# Mutating a minibinder against a bacterial TNase-like protein

A phenylalanine on a β-strand is the landmark of this site on a bacterial TNase-like domain-containing protein. A valine and a leucine lie nearby, with polar and charged residues around them. The binder is a helical miniprotein of 64 residues. All structures and binding outcomes here are computed, and none is measured in the laboratory.

Target sequence: MKKILLIAFLSALSLATKAGGTHPVGFVKRILSPNMLEIELSEGVIKFEILGPDFSQIDSNCSSSLLVQEYCGYIEEIVGNRLVGVALEDASGDLLKGDLTFNGTSLALLLIRDGYLRANTRHNVNHALLIAEEEARCLYKGIWANRRGELEYEKSCMGR

Starting binder: SQYAEGIPVFRDDPERLRGFIKKLRERVPKEDVVQFLREVIASDAVTEEVKAVAAEGLAEVLAA

Predicted starting complex, target first:
Amino acid sequence: MKKILLIAFLSALSLATKAGGTHPVGFVKRILSPNMLEIELSEGVIKFEILGPDFSQIDSNCSSSLLVQEYCGYIEEIVGNRLVGVALEDASGDLLKGDLTFNGTSLALLLIRDGYLRANTRHNVNHALLIAEEEARCLYKGIWANRRGELEYEKSCMGR
Amino acid sequence: SQYAEGIPVFRDDPERLRGFIKKLRERVPKEDVVQFLREVIASDAVTEEVKAVAAEGLAEVLAA
Repeated sequence: MKKILLIAFLSALSLATKAGGTHPVGFVKRILSPNMLEIELSEGVIKFEILGPDFSQIDSNCSSSLLVQEYCGYIEEIVGNRLVGVALEDASGDLLKGDLTFNGTSLALLLIRDGYLRANTRHNVNHALLIAEEEARCLYKGIWANRRGELEYEKSCMGR
Repeated sequence: SQYAEGIPVFRDDPERLRGFIKKLRERVPKEDVVQFLREVIASDAVTEEVKAVAAEGLAEVLAA
């Protein structure tokens, strides 16, 4: 039994998964954390990191607080029992990264539009997500709800 | 088409599609399975044998 043969087999499977398509289809097997999922593809199970939202403001443990539990429950509700497209942005290594799509919409878009998270502004900025954040902000969704009544904040939403 | 870019992985692999359909029927709503199978049947990216597996699966799902 050669370790080289086992490593080559696992590497070929990973490369085939990464190279086989930019939007494979699958379903969510498990939510590992607020930004990490296990997804079943026809090739097997992969770990998947959600890109687009800024996850720096949320605890990485779904059990850590009622707020984080509510967030992880929301993810389960909207994608946990759906057939999804897996929109890959980064397929290097064992961790695949990108977004999930279903019913003509995007998980990253929904998370931001509903005010769960801000859009990432540091790396590979997505302008559609910035627009969704501005809409959520000015409709006082989720994390933006406590800004209602702040004069300078409300002025910034009037289109001046 | 929601799943079009993911369909070519089944191009000439009817057994992969058959196994995937079985998993889907256990885990996702009927509506998602039906939409996916209709897209496979309509796709130019797969063989007629793969389309036949998709059509068989679609008939089974609709009859259930």

Each variant carries one mutation and is compared with the reference, the best design up to that point.

## Glu5→Pro

Should Glu5→Pro, in the first helix, be a priority when choosing binders to make?

Yes, predicted binding rises, and this variant becomes the reference. Glu5 hydrogen-bonds to the target's His23 and rests against it, while proline keeps only the packing. The binder's Phe20 also loses touch with the target's Leu83, though later models show that contact again. These losses do not explain a gain, but proline may steady the start of the helix.

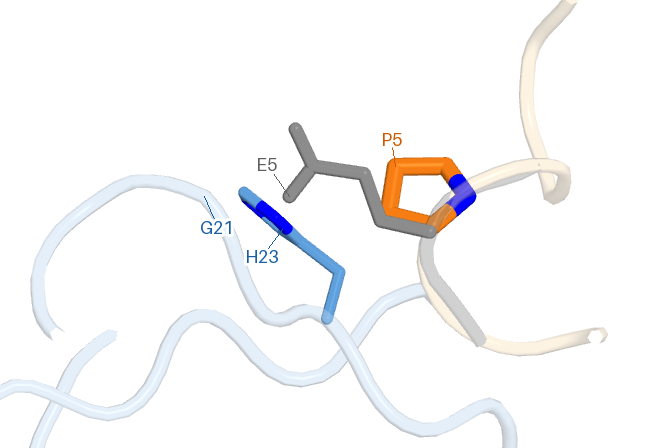
Glu5→Pro near the target's Gly21 and His23, with the old binder overlaid on the new pose, the old side chain gray, the new one orange and target residues blue. The close-ups each come from a single predicted structure, whose polar contacts are dashed; the discussion ignores those that don't recur across predictions.

## Lys23→Arg

Would the binder bind better or worse after Lys23→Arg, in the second helix?

Far worse, by prediction. Lys23 lies against the target's Phe27 and Glu40 and forms a salt bridge with the latter. With arginine, no reliable bound arrangement emerges. The charge is unchanged, so the broader guanidinium group may be a poor fit here.

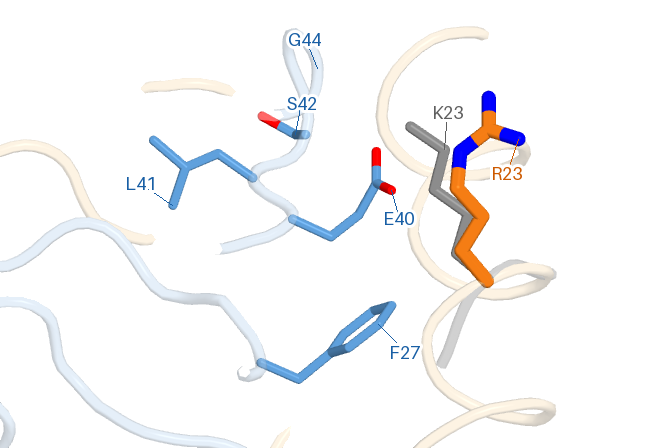
Lys23→Arg overlaid on the earlier pose, near the target's Phe27, Glu40 and Ser42.

## Pro29→Glu

After Pro29→Glu, in the loop following the second helix, how well does the binder bind?

Probably better than before, so the mutation is kept. Proline only grazes the target's Asn81 and Arg82. Glutamate packs against Asn81, hydrogen-bonds to it, including backbone to backbone, and forms a salt bridge with Arg82. The binder's Val28 also reaches the target's Leu83. Proline has no backbone NH to donate, so replacing it plausibly lets the two backbones pair.

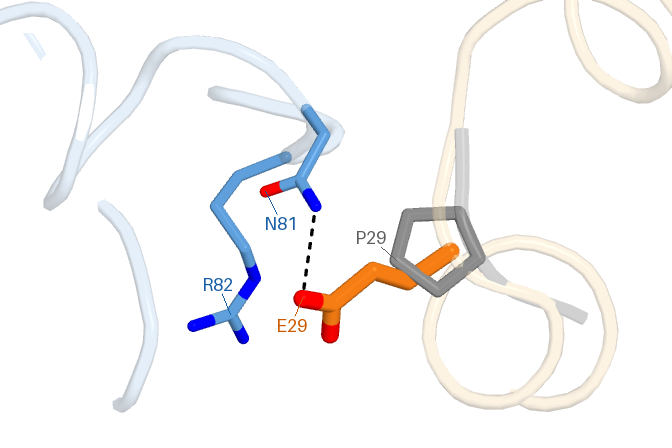
Pro29→Glu beside the target's Asn81 and Arg82.

## Arg27→Lys

Is binding better after Arg27→Lys, at the end of the second helix, or not?

Better, the prediction says, and lysine joins the reference. Both side chains lie on the target's Phe27, but only arginine hydrogen-bonds to the backbone of the target's Val28. That bond appears dispensable, although the contacts leave the improvement unexplained.

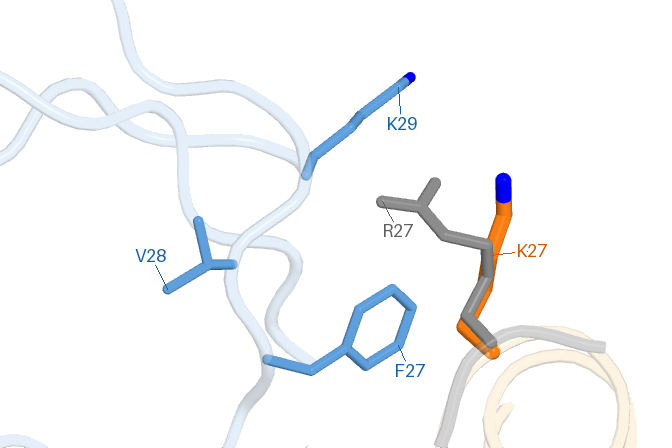
Arg27→Lys with the target's Phe27, Val28 and Lys29.

## Asp32→Tyr

Does Asp32→Tyr, in the third helix, deserve priority?

No, computed binding falls steeply. Asp32 forms a salt bridge with the target's Arg82, and both touches its Leu83 and hydrogen-bonds to that residue's backbone. The variant adopts a different pose, with tyrosine against the target's Val125. A large neutral ring probably cannot replace a compact carboxylate here.

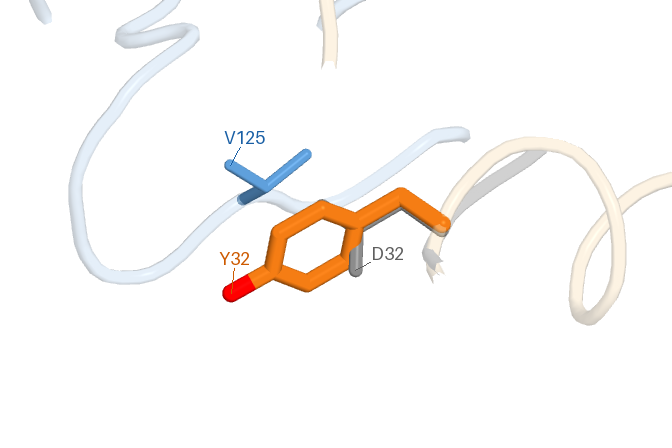
Asp32→Tyr by the target's Val125, with the old binder overlaid on the new pose.

## Arg11→Met

Would Arg11→Met, in the first helix, strengthen or weaken binding?

It is expected to weaken it. Neither residue makes lasting contact with the target, so the interface offers no explanation. An effect on the binder's own fold or overall charge is possible.

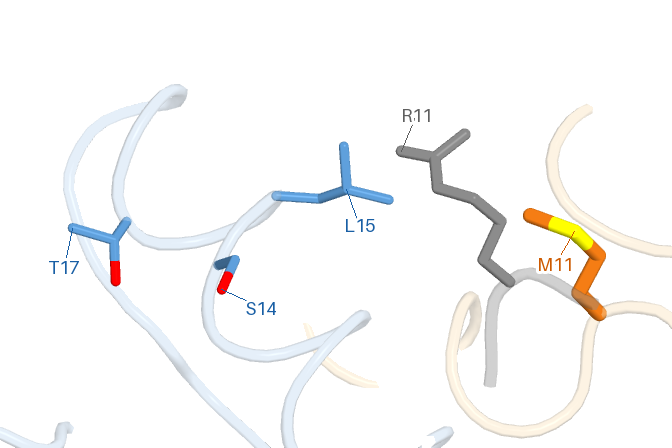
Arg11→Met with the target's Ser14, Leu15 and Thr17.

## Phe20→Tyr

How well does the binder bind after Phe20→Tyr, in the second helix?

Probably far less well than before. Phe20 nestles among the target's Val25, Leu41, Ser42 and Leu83, whereas the tyrosine variant cannot be placed with confidence. This largely nonpolar spot may offer the added hydroxyl neither room nor a partner.

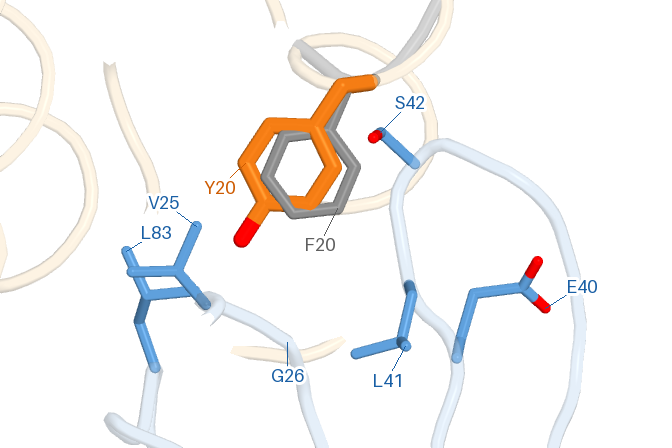
Phe20→Tyr overlaid on the earlier pose, among the target's Val25, Leu41, Ser42 and Leu83.

## Glu29→Arg

Does Glu29→Arg, a charge reversal in the loop, improve binding or not?

It does not: predicted binding is about the same, and the reference stays. In the current reference, Glu29 packs on the target's Asn81 and pairs with its backbone, but no longer shows the salt bridge. Arginine keeps both contacts, adds a hydrogen bond to Asn81 and touches the target's Arg82 despite their like charges. The binder's Asp32 stops packing on the target's Leu83. Charge seems to matter little at position 29.

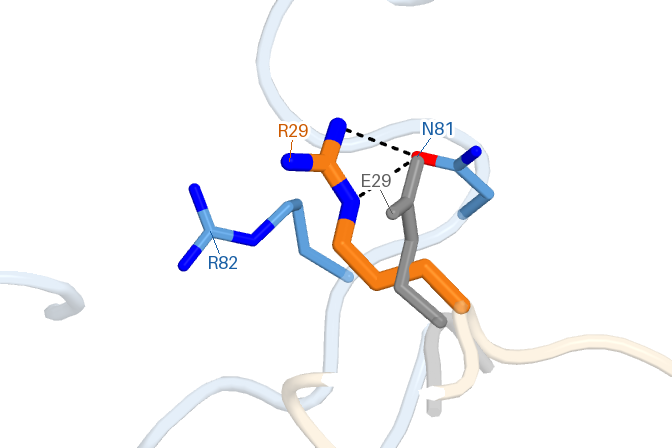
Glu29→Arg beside the target's Asn81 and Arg82.

## Val9→His

Should Val9→His, in the first helix, move up the list of binders to make?

No, it should move down, because modelled binding drops sharply. Val9 merely brushes the target's Ser42. In the variant the pose shifts, histidine meets the target's Tyr71 and Tyr116, and the binder's Gln2 loses its hydrogen bond to the backbone of the target's Asn103. Valine may matter mainly by supporting the binder's own shape.

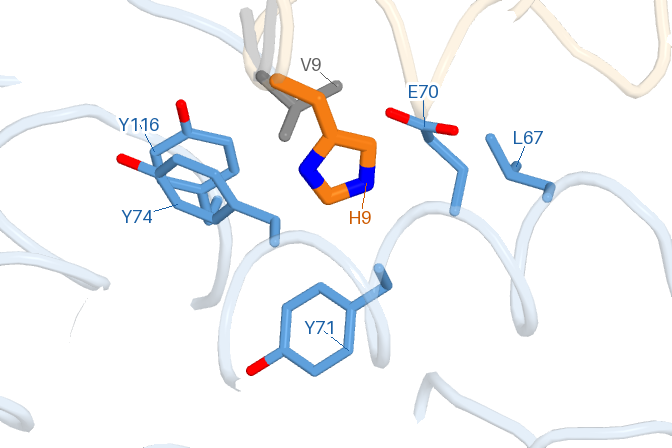
Val9→His near the target's Tyr71 and Tyr116, with the old binder overlaid on the new pose.

## Leu24→Gln

Would binding be better or worse with Leu24→Gln, in the second helix?

Much worse, according to the model. Leu24 sits against the target's Phe27 and Leu83, and glutamine leaves the binder without a convincing pose. Burying a polar amide between these greasy side chains is likely to be costly.

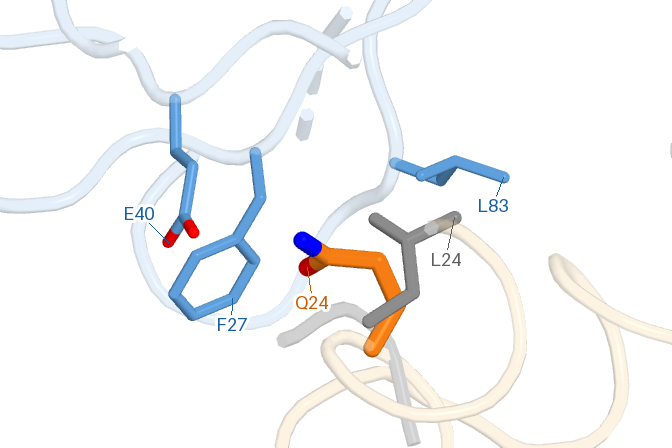
Leu24→Gln with the target's Phe27, Glu40 and Leu83.

## Phe20→Ile

After Phe20→Ile, how does the binder fare?

Its predicted binding is far weaker. The ring's contacts with the target's Val25, Leu41, Ser42 and Leu83 give way to an uncertain placement. Isoleucine is nonpolar too, but shorter and branched. Together with the tyrosine result, this suggests that the spot needs both phenylalanine's shape and its lack of polarity.

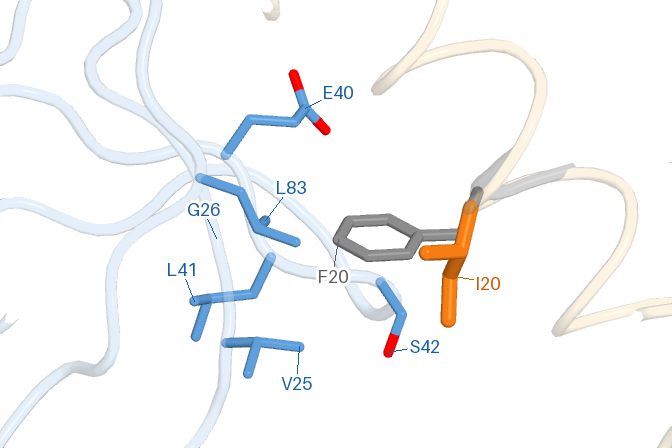
Phe20→Ile overlaid on the earlier pose, among the target's Val25, Leu41, Ser42 and Leu83.

## Glu29→Met

Is binding better after Glu29→Met, or not?

Not better; it is predicted to be essentially unchanged, so glutamate stays. Methionine keeps the backbone hydrogen bond and packing with the target's Asn81, and also leans on its Arg82. Acidic, basic and neutral residues all perform alike, which points to their shared backbone bond as the advantage over proline.

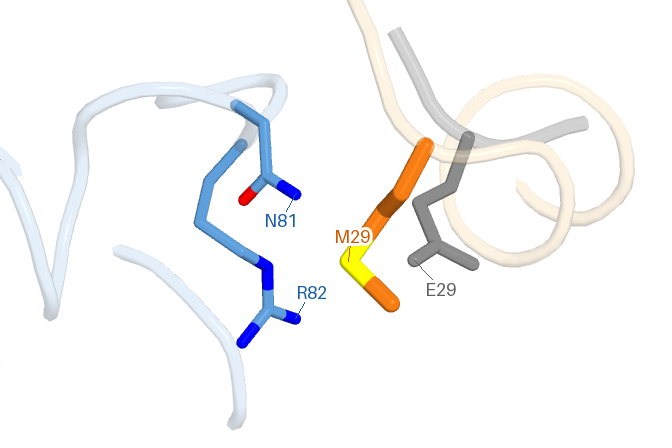
Glu29→Met beside the target's Asn81 and Arg82.

## Phe36→Tyr

Is Phe36→Tyr, in the third helix, worth prioritizing?

No, expected binding falls a long way. Both rings contact the target's Val25 and Leu83, and the binder's Pro5 even gains a contact with the target's Thr22. However, the binder's Phe20 and Leu24 both lose contact with Leu83. The hydroxyl may disturb the nonpolar cluster around that leucine.

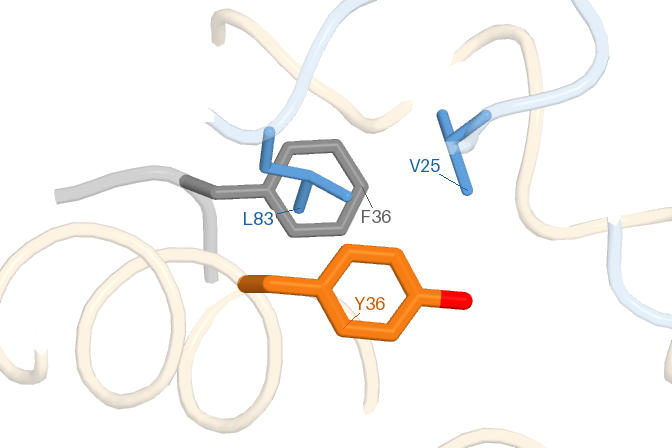
Phe36→Tyr against the target's Val25 and Leu83.

## Val28→Leu

Would the binder bind better or worse with Val28→Leu, in the loop after the second helix?

Far worse, the computation indicates. The binder's Val28 fits against the target's Phe27, Arg82 and Leu83, but with leucine no dependable pose is found. Both are nonpolar, so the longer side chain probably crowds a snug space.

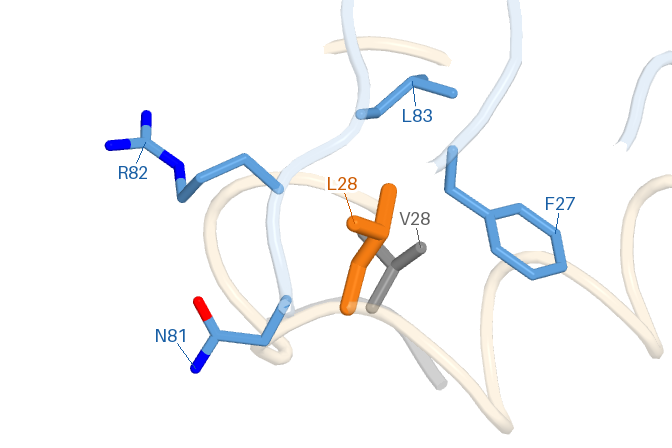
Val28→Leu overlaid on the earlier pose, near the target's Phe27, Arg82 and Leu83.

## Phe10→Val

How well does the binder bind after Phe10→Val, in the first helix?

Probably much less well. Phe10 rests on the target's Ser42, which valine hardly reaches, and the pose shifts. The binder's Gln2 and Tyr3 lose their hydrogen bonds to the backbones of the target's Asn103 and Leu83, respectively, and Tyr3 leaves the target's Val25. The ring's bulk may hold the binder's whole N-terminal segment in place.

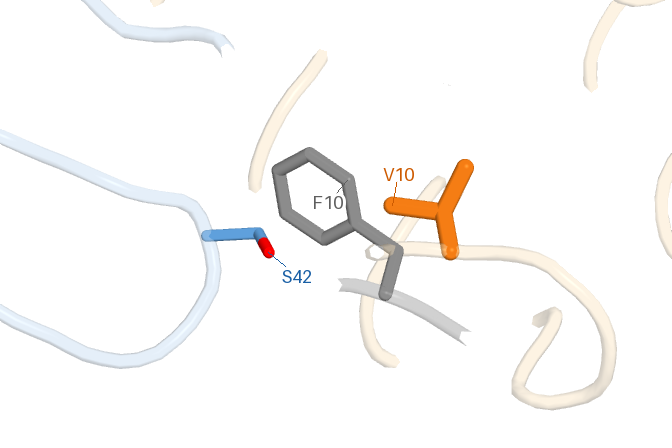
Phe10→Val beside the target's Ser42.

## Tyr3→Val

Does binding improve after Tyr3→Val, in the N-terminal loop, or not?

It does not; the prediction is far worse. Tyr3 packs on the target's Val25 and Leu83 and hydrogen-bonds to the Leu83 backbone. In a shifted pose, valine instead meets the target's Pro24, Leu88 and Leu96. The binder's Gln2 loses its bond to the target's Asn103, and its Phe20 parts from the target's Leu83. Valine probably lacks the reach and the hydroxyl to anchor this end.

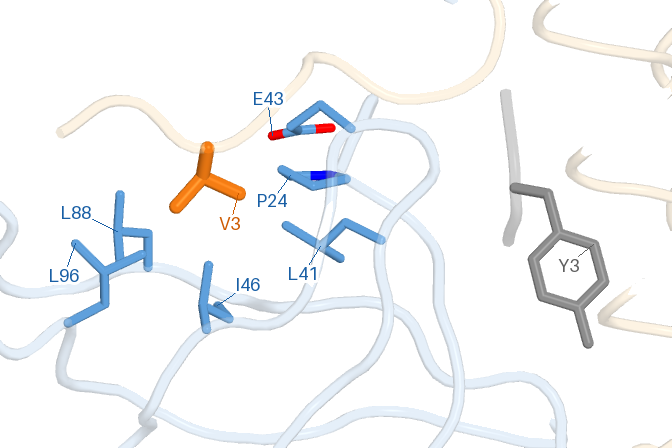
Tyr3→Val near the target's Pro24, Leu88 and Leu96, with the old binder overlaid on the new pose.

## The resulting design

The best design combines Glu5→Pro, Pro29→Glu and Arg27→Lys. It is predicted to bind far better than the starting binder, and its interface is modelled with confidence.

Final binder: SQYAPGIPVFRDDPERLRGFIKKLREKVEKEDVVQFLREVIASDAVTEEVKAVAAEGLAEVLAA

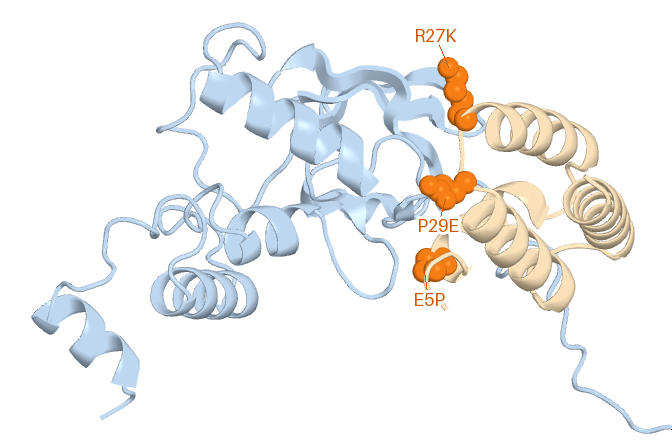
The final complex, with the target pale blue, the binder pale orange and the side chains that differ from the start as orange spheres.

## What this target wants from a binder

The predictions favor a close nonpolar fit over the target's Val25, Phe27 and Leu83. On the binder, that means phenylalanine at 20 and 36, leucine at 24 and a compact valine at 28. Tyrosine at 3 and phenylalanine at 10 appear to secure the N-terminal segment.

Around this core, the models favor the binder's Lys23 facing the target's Glu40, and its Asp32 engaging the target's Arg82 and Leu83 backbone. They prefer proline to glutamate at binder position 5 and lysine to arginine at 27. Position 29 accepts varied side chains, apparently provided its backbone can pair with the target's Asn81. The binder's Val9 and Arg11 are worth keeping despite making little or no contact.

The predictions disfavor added polarity in the nonpolar cluster, smaller replacements for the aromatic anchors, and proline at 29. Even substitutions that look conservative, such as arginine at 23, leucine at 28 or tyrosine at 20 or 36, carry a large predicted cost.